Side-chain swaps in an antibody Fv against a molybdenum transporter protein

The target is the molybdenum ABC transporter substrate-binding protein of Phytoactinopolyspora, or possibly one domain of it.

Target sequence: MTRMTRFTALAAAVAIALPLASCGGDADYCDTVQDVMDEYQGFGVDDPADSDGINELASSIEDIADAAPDDIESDWRVTADALRTLADMDDPEVLDPETQQQFEEAQPSFDNISQHVMDECDIDLA

Starting Fv, numbered sequentially along each chain: VH: EVQLVESGGGLVQPGGSLRLSCAASGFVFLLLTMSWVRQAPGKGLEWVANIDAGGGDTYYLDSLKGRFTISRDNAKNSLYLQMNSLRAEDTAVYYCARYMGIFSSALDPWGQGTLVTVSS VL: DIQMTQSPSSLSASVGDRVTITCRASQGINRKLAWYQQKPGKAPKLLLYAASILASGVPSRFSGSGSGTDFTLTISSLQPEDFATYYCQQGYSGKYTFGQGTKVEIK

This is the structural model for those sequences.
Amino acid sequence: MTRMTRFTALAAAVAIALPLASCGGDADYCDTVQDVMDEYQGFGVDDPADSDGINELASSIEDIADAAPDDIESDWRVTADALRTLADMDDPEVLDPETQQQFEEAQPSFDNISQHVMDECDIDLA
Amino acid sequence: EVQLVESGGGLVQPGGSLRLSCAASGFVFLLLTMSWVRQAPGKGLEWVANIDAGGGDTYYLDSLKGRFTISRDNAKNSLYLQMNSLRAEDTAVYYCARYMGIFSSALDPWGQGTLVTVSS
Amino acid sequence: DIQMTQSPSSLSASVGDRVTITCRASQGINRKLAWYQQKPGKAPKLLLYAASILASGVPSRFSGSGSGTDFTLTISSLQPEDFATYYCQQGYSGKYTFGQGTKVEIK
């Protein structure tokens, strides 16, 4: 993680301290999950025509995946990919078979995420 | 506006069958687990069945297994409950309800319900 | 199956009273507990989820607490529109269960 934001009068030493020895990202991961949960209230999508909103949620879930421990990262990426497929449908009112199949295949990832976030972060996504 | 509208209730004799429907609108139906919950007259809420977003996993109240089947048609934004071998104790208002979000197990919103009466 | 036991089954209260309803799970359910309000002839309405988080549009006089097996719904100052039946529900397993309900009546 590189921090680029500094208040300096000039190009002062751009030294970005990375807390890499700390937790493998656990605190950053849990904070990221909580932030997304606060914004999206349980990760719901209430407008099927809002492809921009669905893609924004997918981007937020990718941010979670970027911060995630290795053992759950892929489950978060499967979830984001399913949302991107949903956002890309030609008619948001007509479910295509590929989108349906991708969500069916993602169900184990939803379950893994819910359990992992509870165990790791003490956050109930429910 | 998010809406769930149940239909298919009515009067049926013991041993009969009914199929309940729930029409969903105003949200991405594919994303969310759906539930049936019933309430016998003057009684509390009793969960009946769940079906996950993909339709692959279903769960039932143990006493209803083999008689009731939950299903969904994601292309039609519709949830169904097939009820067979109906008994007097199945008399209730049947509600459809959805999960609040992808990971949430709380139910919001609920439909207004459809009455099933099983009587001679 | 996870049993949910509510207490009391009914209570009488006056407008302005503080009301407390409890719900106990037969095993630990973390914070996967929801509270619902139901008025006669109407569908249930979600009040709280994850034990303590207010659903959208729910007045702040409602609050919830608990984790594991013991949960509480509190109404800090009862209003006329709060006379209803209240249900808890566990969402920990794929087989949901509801408490038997608590009827809150006008004293």

Every structure and outcome here is computed, and nothing rests on measured binding.

Step 1. We begin with VH Leu30→Phe/VL Lys32→Glu. Leu30 rests against target Leu95 and Phe103, while Lys32 forms a salt bridge with target Asp124. In silico, affinity declines relative to the starting design, which remains the running best. No reliable pose emerges. Placing a carboxylate beside Asp124 is the obvious suspect, though the bulkier Phe could contribute.

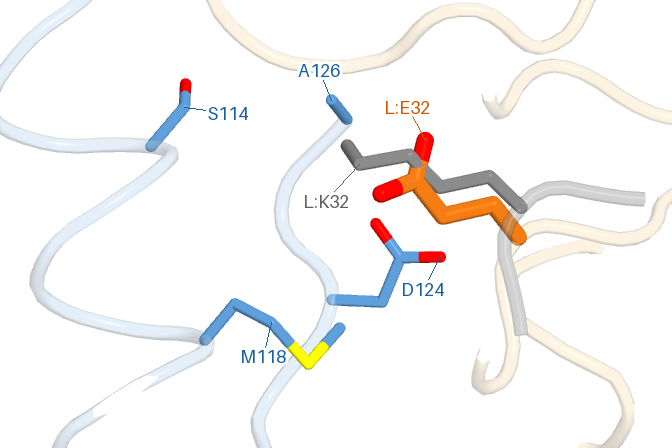
VL Lys32→Glu near target Ser114, Met118 and Asp124, with the old side chain gray, the new one orange and target residues blue. Dashes in these pictures mark polar contacts in a single prediction; the text goes by what most predictions agree on, which may be fewer bonds.

Step 2. VH Phe103→Tyr alters a CDR-H3 ring nestled among target Phe43, Trp76, Phe110, Ile113 and Leu125. The swap appears to leave predicted affinity far lower, and the model cannot place the variant with confidence. This greasy pocket probably has neither room nor a hydrogen-bond partner for the hydroxyl.

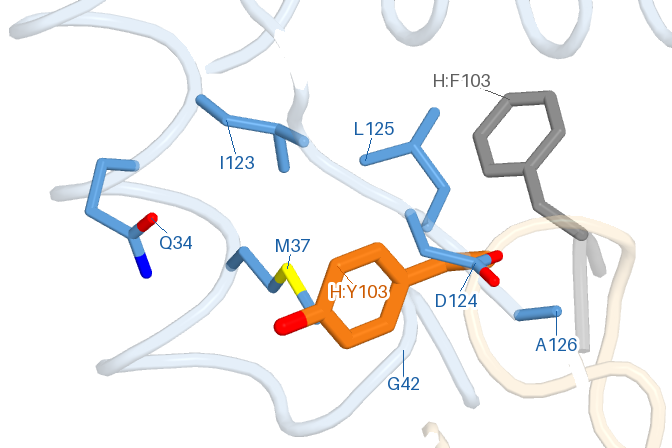
VH Phe103→Tyr, superposed on the earlier pose, near target Met37, Gly42 and Leu125.

Step 3. VH Tyr99→His changes a CDR-H3 residue with no persistent target contact. The computed verdict is beneficial, and His99 joins the running best. The histidine makes no lasting contact either, so the contacts do not explain the gain.

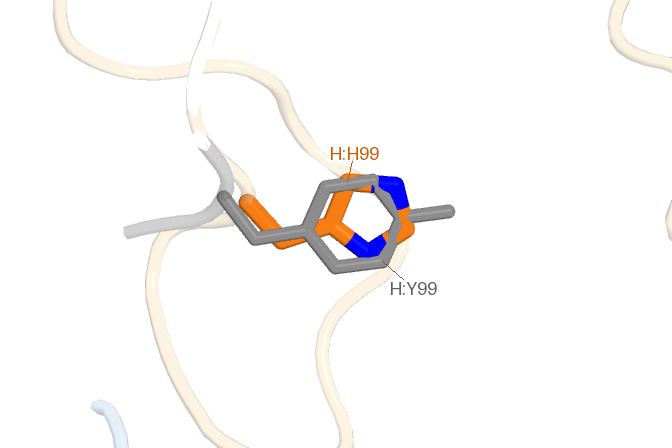
VH Tyr99→His, with no target residue near enough to draw.

Step 4. Next is VH Phe103→Ile/VL Ala50→Ile. Phe103 fills the hydrophobic pocket, and Ala50 lies against target Asp124. Modelled affinity falls far below the running best, with no dependable pose. A branched aliphatic may be a poor substitute for the flat ring, or Ile50 may crowd the aspartate; the pairing hides which.

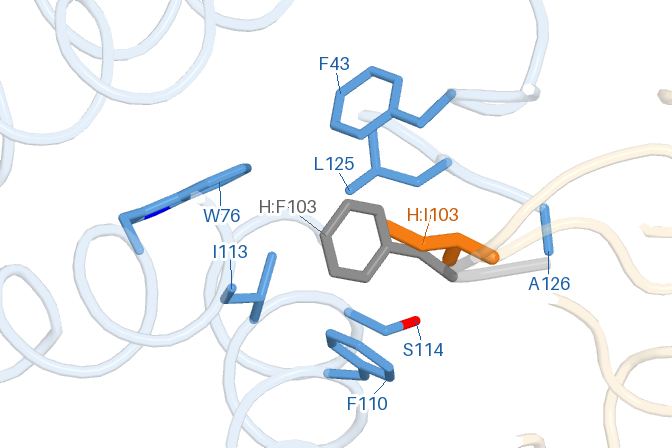
VH Phe103→Ile among target Phe43, Trp76, Phe110 and Ile113.

Step 5. VH Gly101→Val adds a side chain where CDR-H3 just grazes target Gly42. It would seem to leave predicted affinity much lower, and the docking becomes uncertain. The loop likely needs glycine's small size or backbone freedom here.

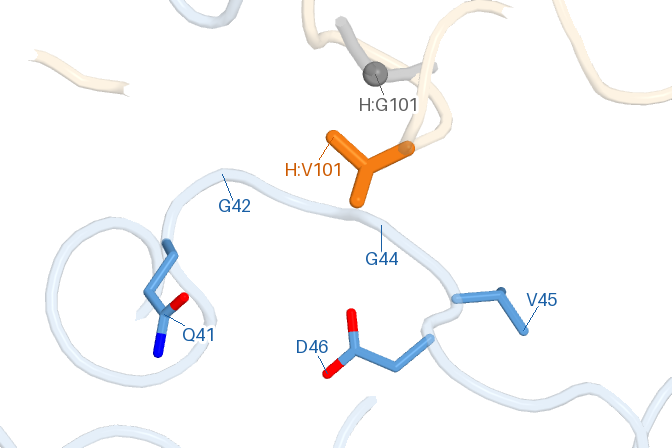
VH Gly101→Val beside target Gln41, Gly42 and Gly44.

Step 6. VH Val28→Ser replaces a CDR-H1 residue that packs against target Val45 and Pro48 and shares a main-chain hydrogen bond with Val45. The prediction is unfavorable. Serine keeps that bond and the Pro48 contact but gives up the Val45 packing, and VL Lys32 loses a hydrogen bond to target Ser114. A small polar group probably covers this nonpolar patch less well.

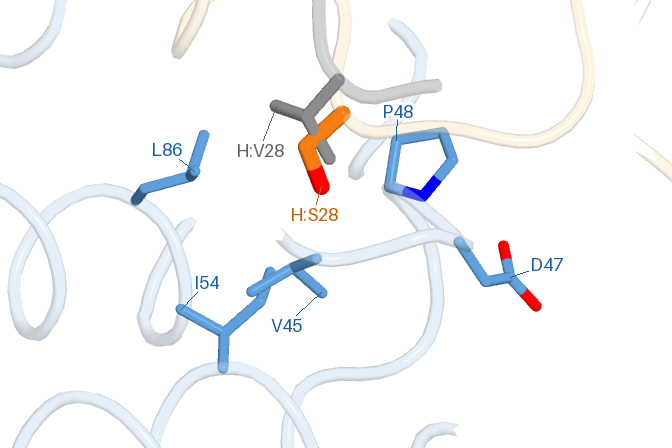
VH Val28→Ser near target Val45, Pro48 and Ile54.

Step 7. In VH Ala53→Tyr/VH Ser104→Phe, the alanine skims target Gln107 and the serine sits against target Ala126. Computed affinity drops steeply relative to the running best, and no convincing pose is found. Either ring could be too large for the space available.

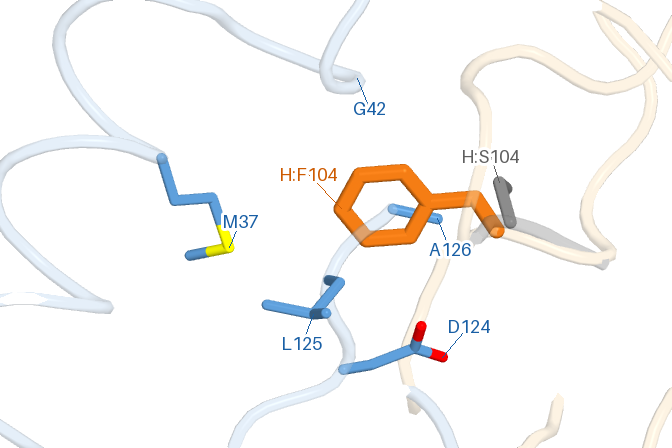
VH Ser104→Phe, superposed on the earlier pose, near target Gly42, Leu125 and Ala126.

Step 8. VH Val28→Thr returns to the valine on target Val45 and Pro48. This appears to leave predicted affinity lower. Threonine holds on to Pro48 but loses both the packing and the backbone bond with Val45. Since it nearly matches valine in shape, polarity is the likely problem.

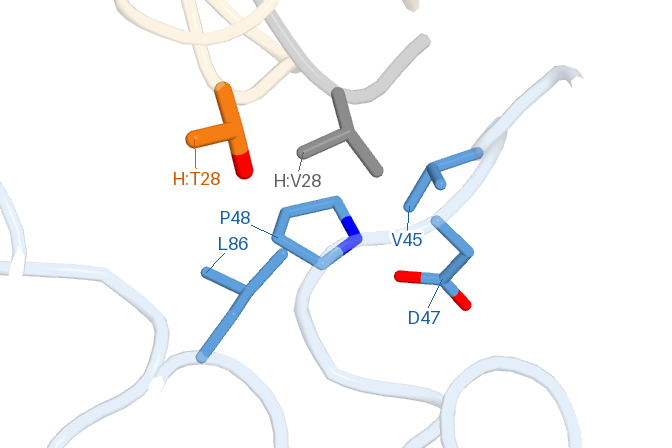
VH Val28→Thr near target Val45, Pro48 and Leu86.

Step 9. Now comes VH Gly26→Asp/VL Lys32→Val. Gly26 brushes target Asp46, while Lys32 hydrogen-bonds to target Ser114 and pairs with Asp124. The model judges the pair beneficial, and both swaps enter the running best. The pose shifts, with Val32 lying against target Asp124 and Ala126, and Asp26 against target Pro48 despite the like charge of nearby Asp47. VH Phe27 gains packing on target Pro48, Leu86 and Met89. In exchange, VH Phe27 and Val28 lose their backbone bonds to target Asp46 and Val45, and VH Leu30 leaves target Phe103. The new packing may outweigh these losses, but neither swap can be credited alone.

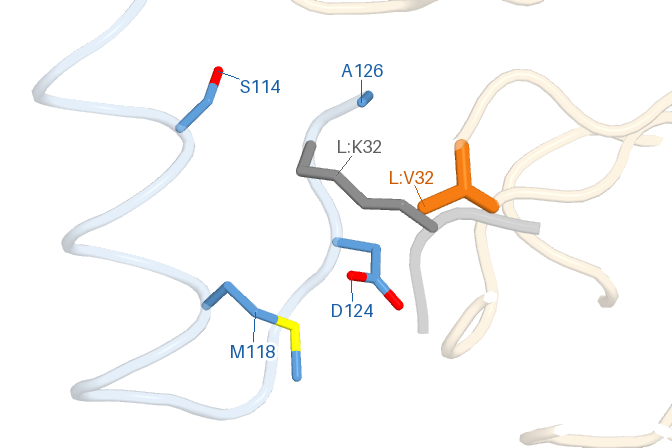
VL Lys32→Val near target Ser114, Asp124 and Ala126.

Step 10. VH Val28→Trp enlarges a residue now touching target Val45, Asp46 and Pro48. In silico, affinity declines relative to the running best. The indole reaches target Leu86 and keeps Pro48 but loses Val45 and Asp46, while VL Leu54 drops a backbone hydrogen bond to target Gln41. In this setting, the ring apparently gains less than it displaces.

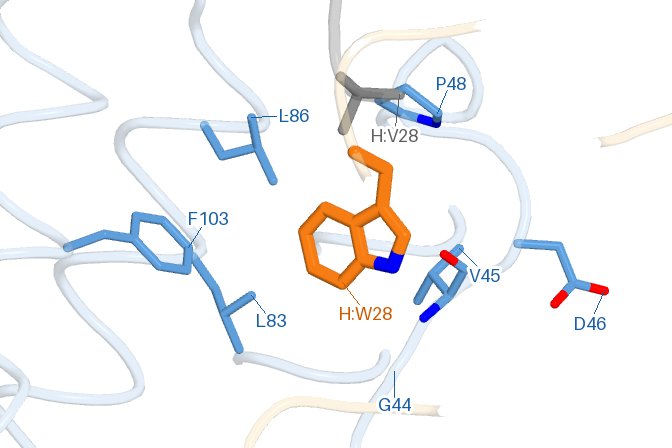
VH Val28→Trp near target Val45, Pro48, Leu83 and Leu86.

Step 11. VH Ile102→Val trims a residue that contacts target Leu83 and Phe110 and bonds main chain to main chain with target Phe43. Predicted affinity comes out lower. Only the Phe110 contact survives, and the losses spread to CDR-H1 packing and a salt bridge between VH Arg98 and target Asp46. Isoleucine's extra carbon probably helps seat the loop.

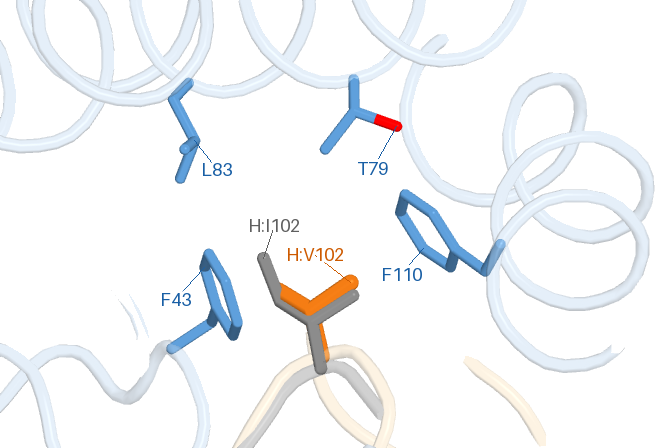
VH Ile102→Val among target Phe43, Leu83 and Phe110.

Step 12. VH Ser104→Val changes a serine now only lightly touching target Leu125 and Ala126. The computed verdict is strongly detrimental. Valine contacts target Gly42 instead, and VH Ile102 loses its backbone bond to target Phe43. Together with step 7, this suggests that nonpolar bulk here dislodges CDR-H3.

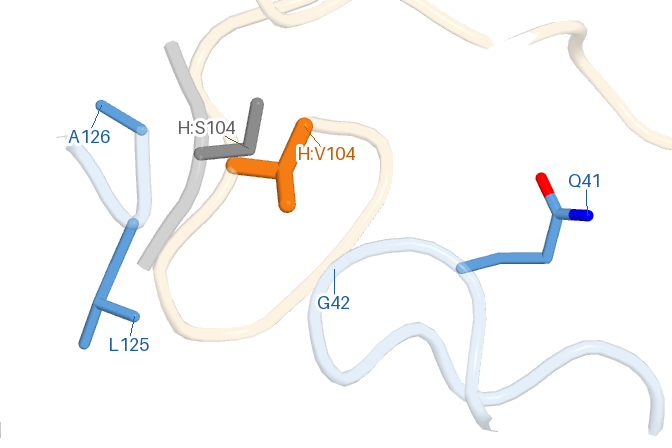
VH Ser104→Val near target Gly42, Leu125 and Ala126.

Step 13. This step combines VH Val28→Ile/VH Phe103→Leu/VL Arg31→Tyr. Val28 touches target Val45, Asp46 and Pro48, and Phe103 occupies its pocket. Arg31 forms a salt bridge with target Asp122 and hydrogen-bonds to both it and Asp124. Modelled affinity sinks far below the running best, with no trustworthy pose. Blame cannot be apportioned, though losing the pocket's ring and a charge pair could each be costly.

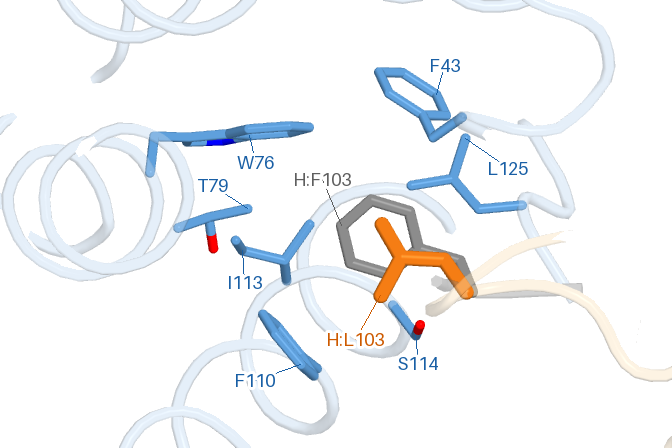
VH Phe103→Leu, superposed on the earlier pose, among target Phe43, Trp76, Phe110 and Leu125.

Step 14. Here we have VH Val28→Trp/VH Met100→Lys/VL Tyr49→Leu. Val28 still sits on target Val45, Asp46 and Pro48, while Met100 and the framework Tyr49 both lean on target Gln41. The trio appears to leave predicted affinity far higher, and all three swaps are kept. The pose shifts, and Trp28 settles among target Gly44, Val45, Pro48, Ile54, Leu57, Leu83 and Leu86. Lys100 adds a hydrogen bond to Gln41, against which Leu49 also packs. VH Leu30 picks up target Leu86, Met89 and Phe103, while VH Phe27 releases target Pro48, Glu93 and Val94. Tryptophan alone fared worse on the same background in step 10, so one or both companion swaps probably allow the pose that buries it.

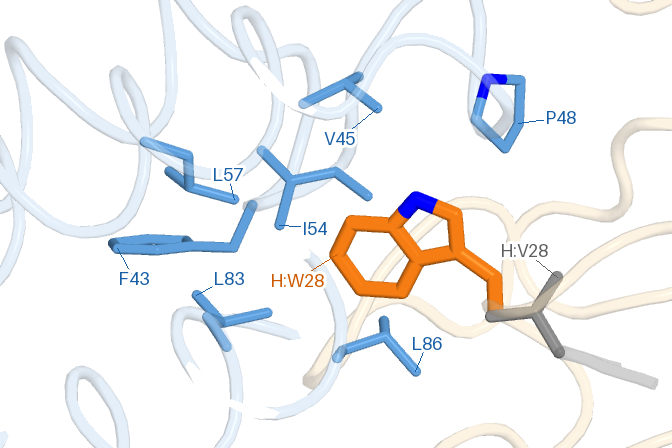
VH Val28→Trp among target Val45, Pro48, Ile54, Leu57, Leu83 and Leu86.

The step 14 design is the best overall, with a confidently modelled interface and far higher predicted affinity than the start. It carries VH Asp26, Trp28, His99 and Lys100, and VL Val32 and Leu49.

Final sequence: VH: EVQLVESGGGLVQPGGSLRLSCAASDFWFLLLTMSWVRQAPGKGLEWVANIDAGGGDTYYLDSLKGRFTISRDNAKNSLYLQMNSLRAEDTAVYYCARHKGIFSSALDPWGQGTLVTVSS VL: DIQMTQSPSSLSASVGDRVTITCRASQGINRVLAWYQQKPGKAPKLLLLAASILASGVPSRFSGSGSGTDFTLTISSLQPEDFATYYCQQGYSGKYTFGQGTKVEIK

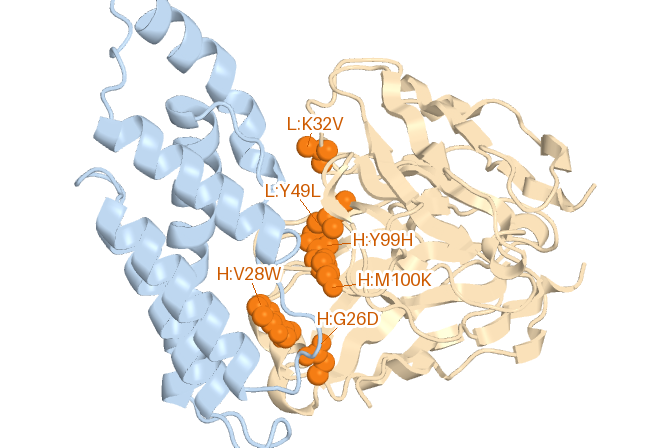
The whole final complex, with the target pale blue, the binder pale orange and side chains that differ from the start as orange spheres.

The predictions favor a binder that fills two hydrophobic sites. In CDR-H3, VH Phe103 supplies a plain aromatic ring to the pocket around target Phe43, Trp76 and Phe110. Beside it, VH Ile102 reaches target Leu83, flanked by small VH Gly101 and Ser104. In CDR-H1, VH Phe27, Leu30 and Leu31 cover the surface around target Leu86, Met89 and Phe103. VH Trp28 reaches toward target Ile54 and Leu57, but is favored only in company with VH Lys100 and VL Leu49 at target Gln41. VH His99 also helps, for reasons the contacts do not reveal.

The models disfavor replacing VH Phe103, shortening VH Ile102, adding nonpolar bulk at VH 101 or 104, and putting small polar residues at VH 28. Near target Asp124, VL 32 can do without its positive charge, but an acidic side chain is probably best avoided.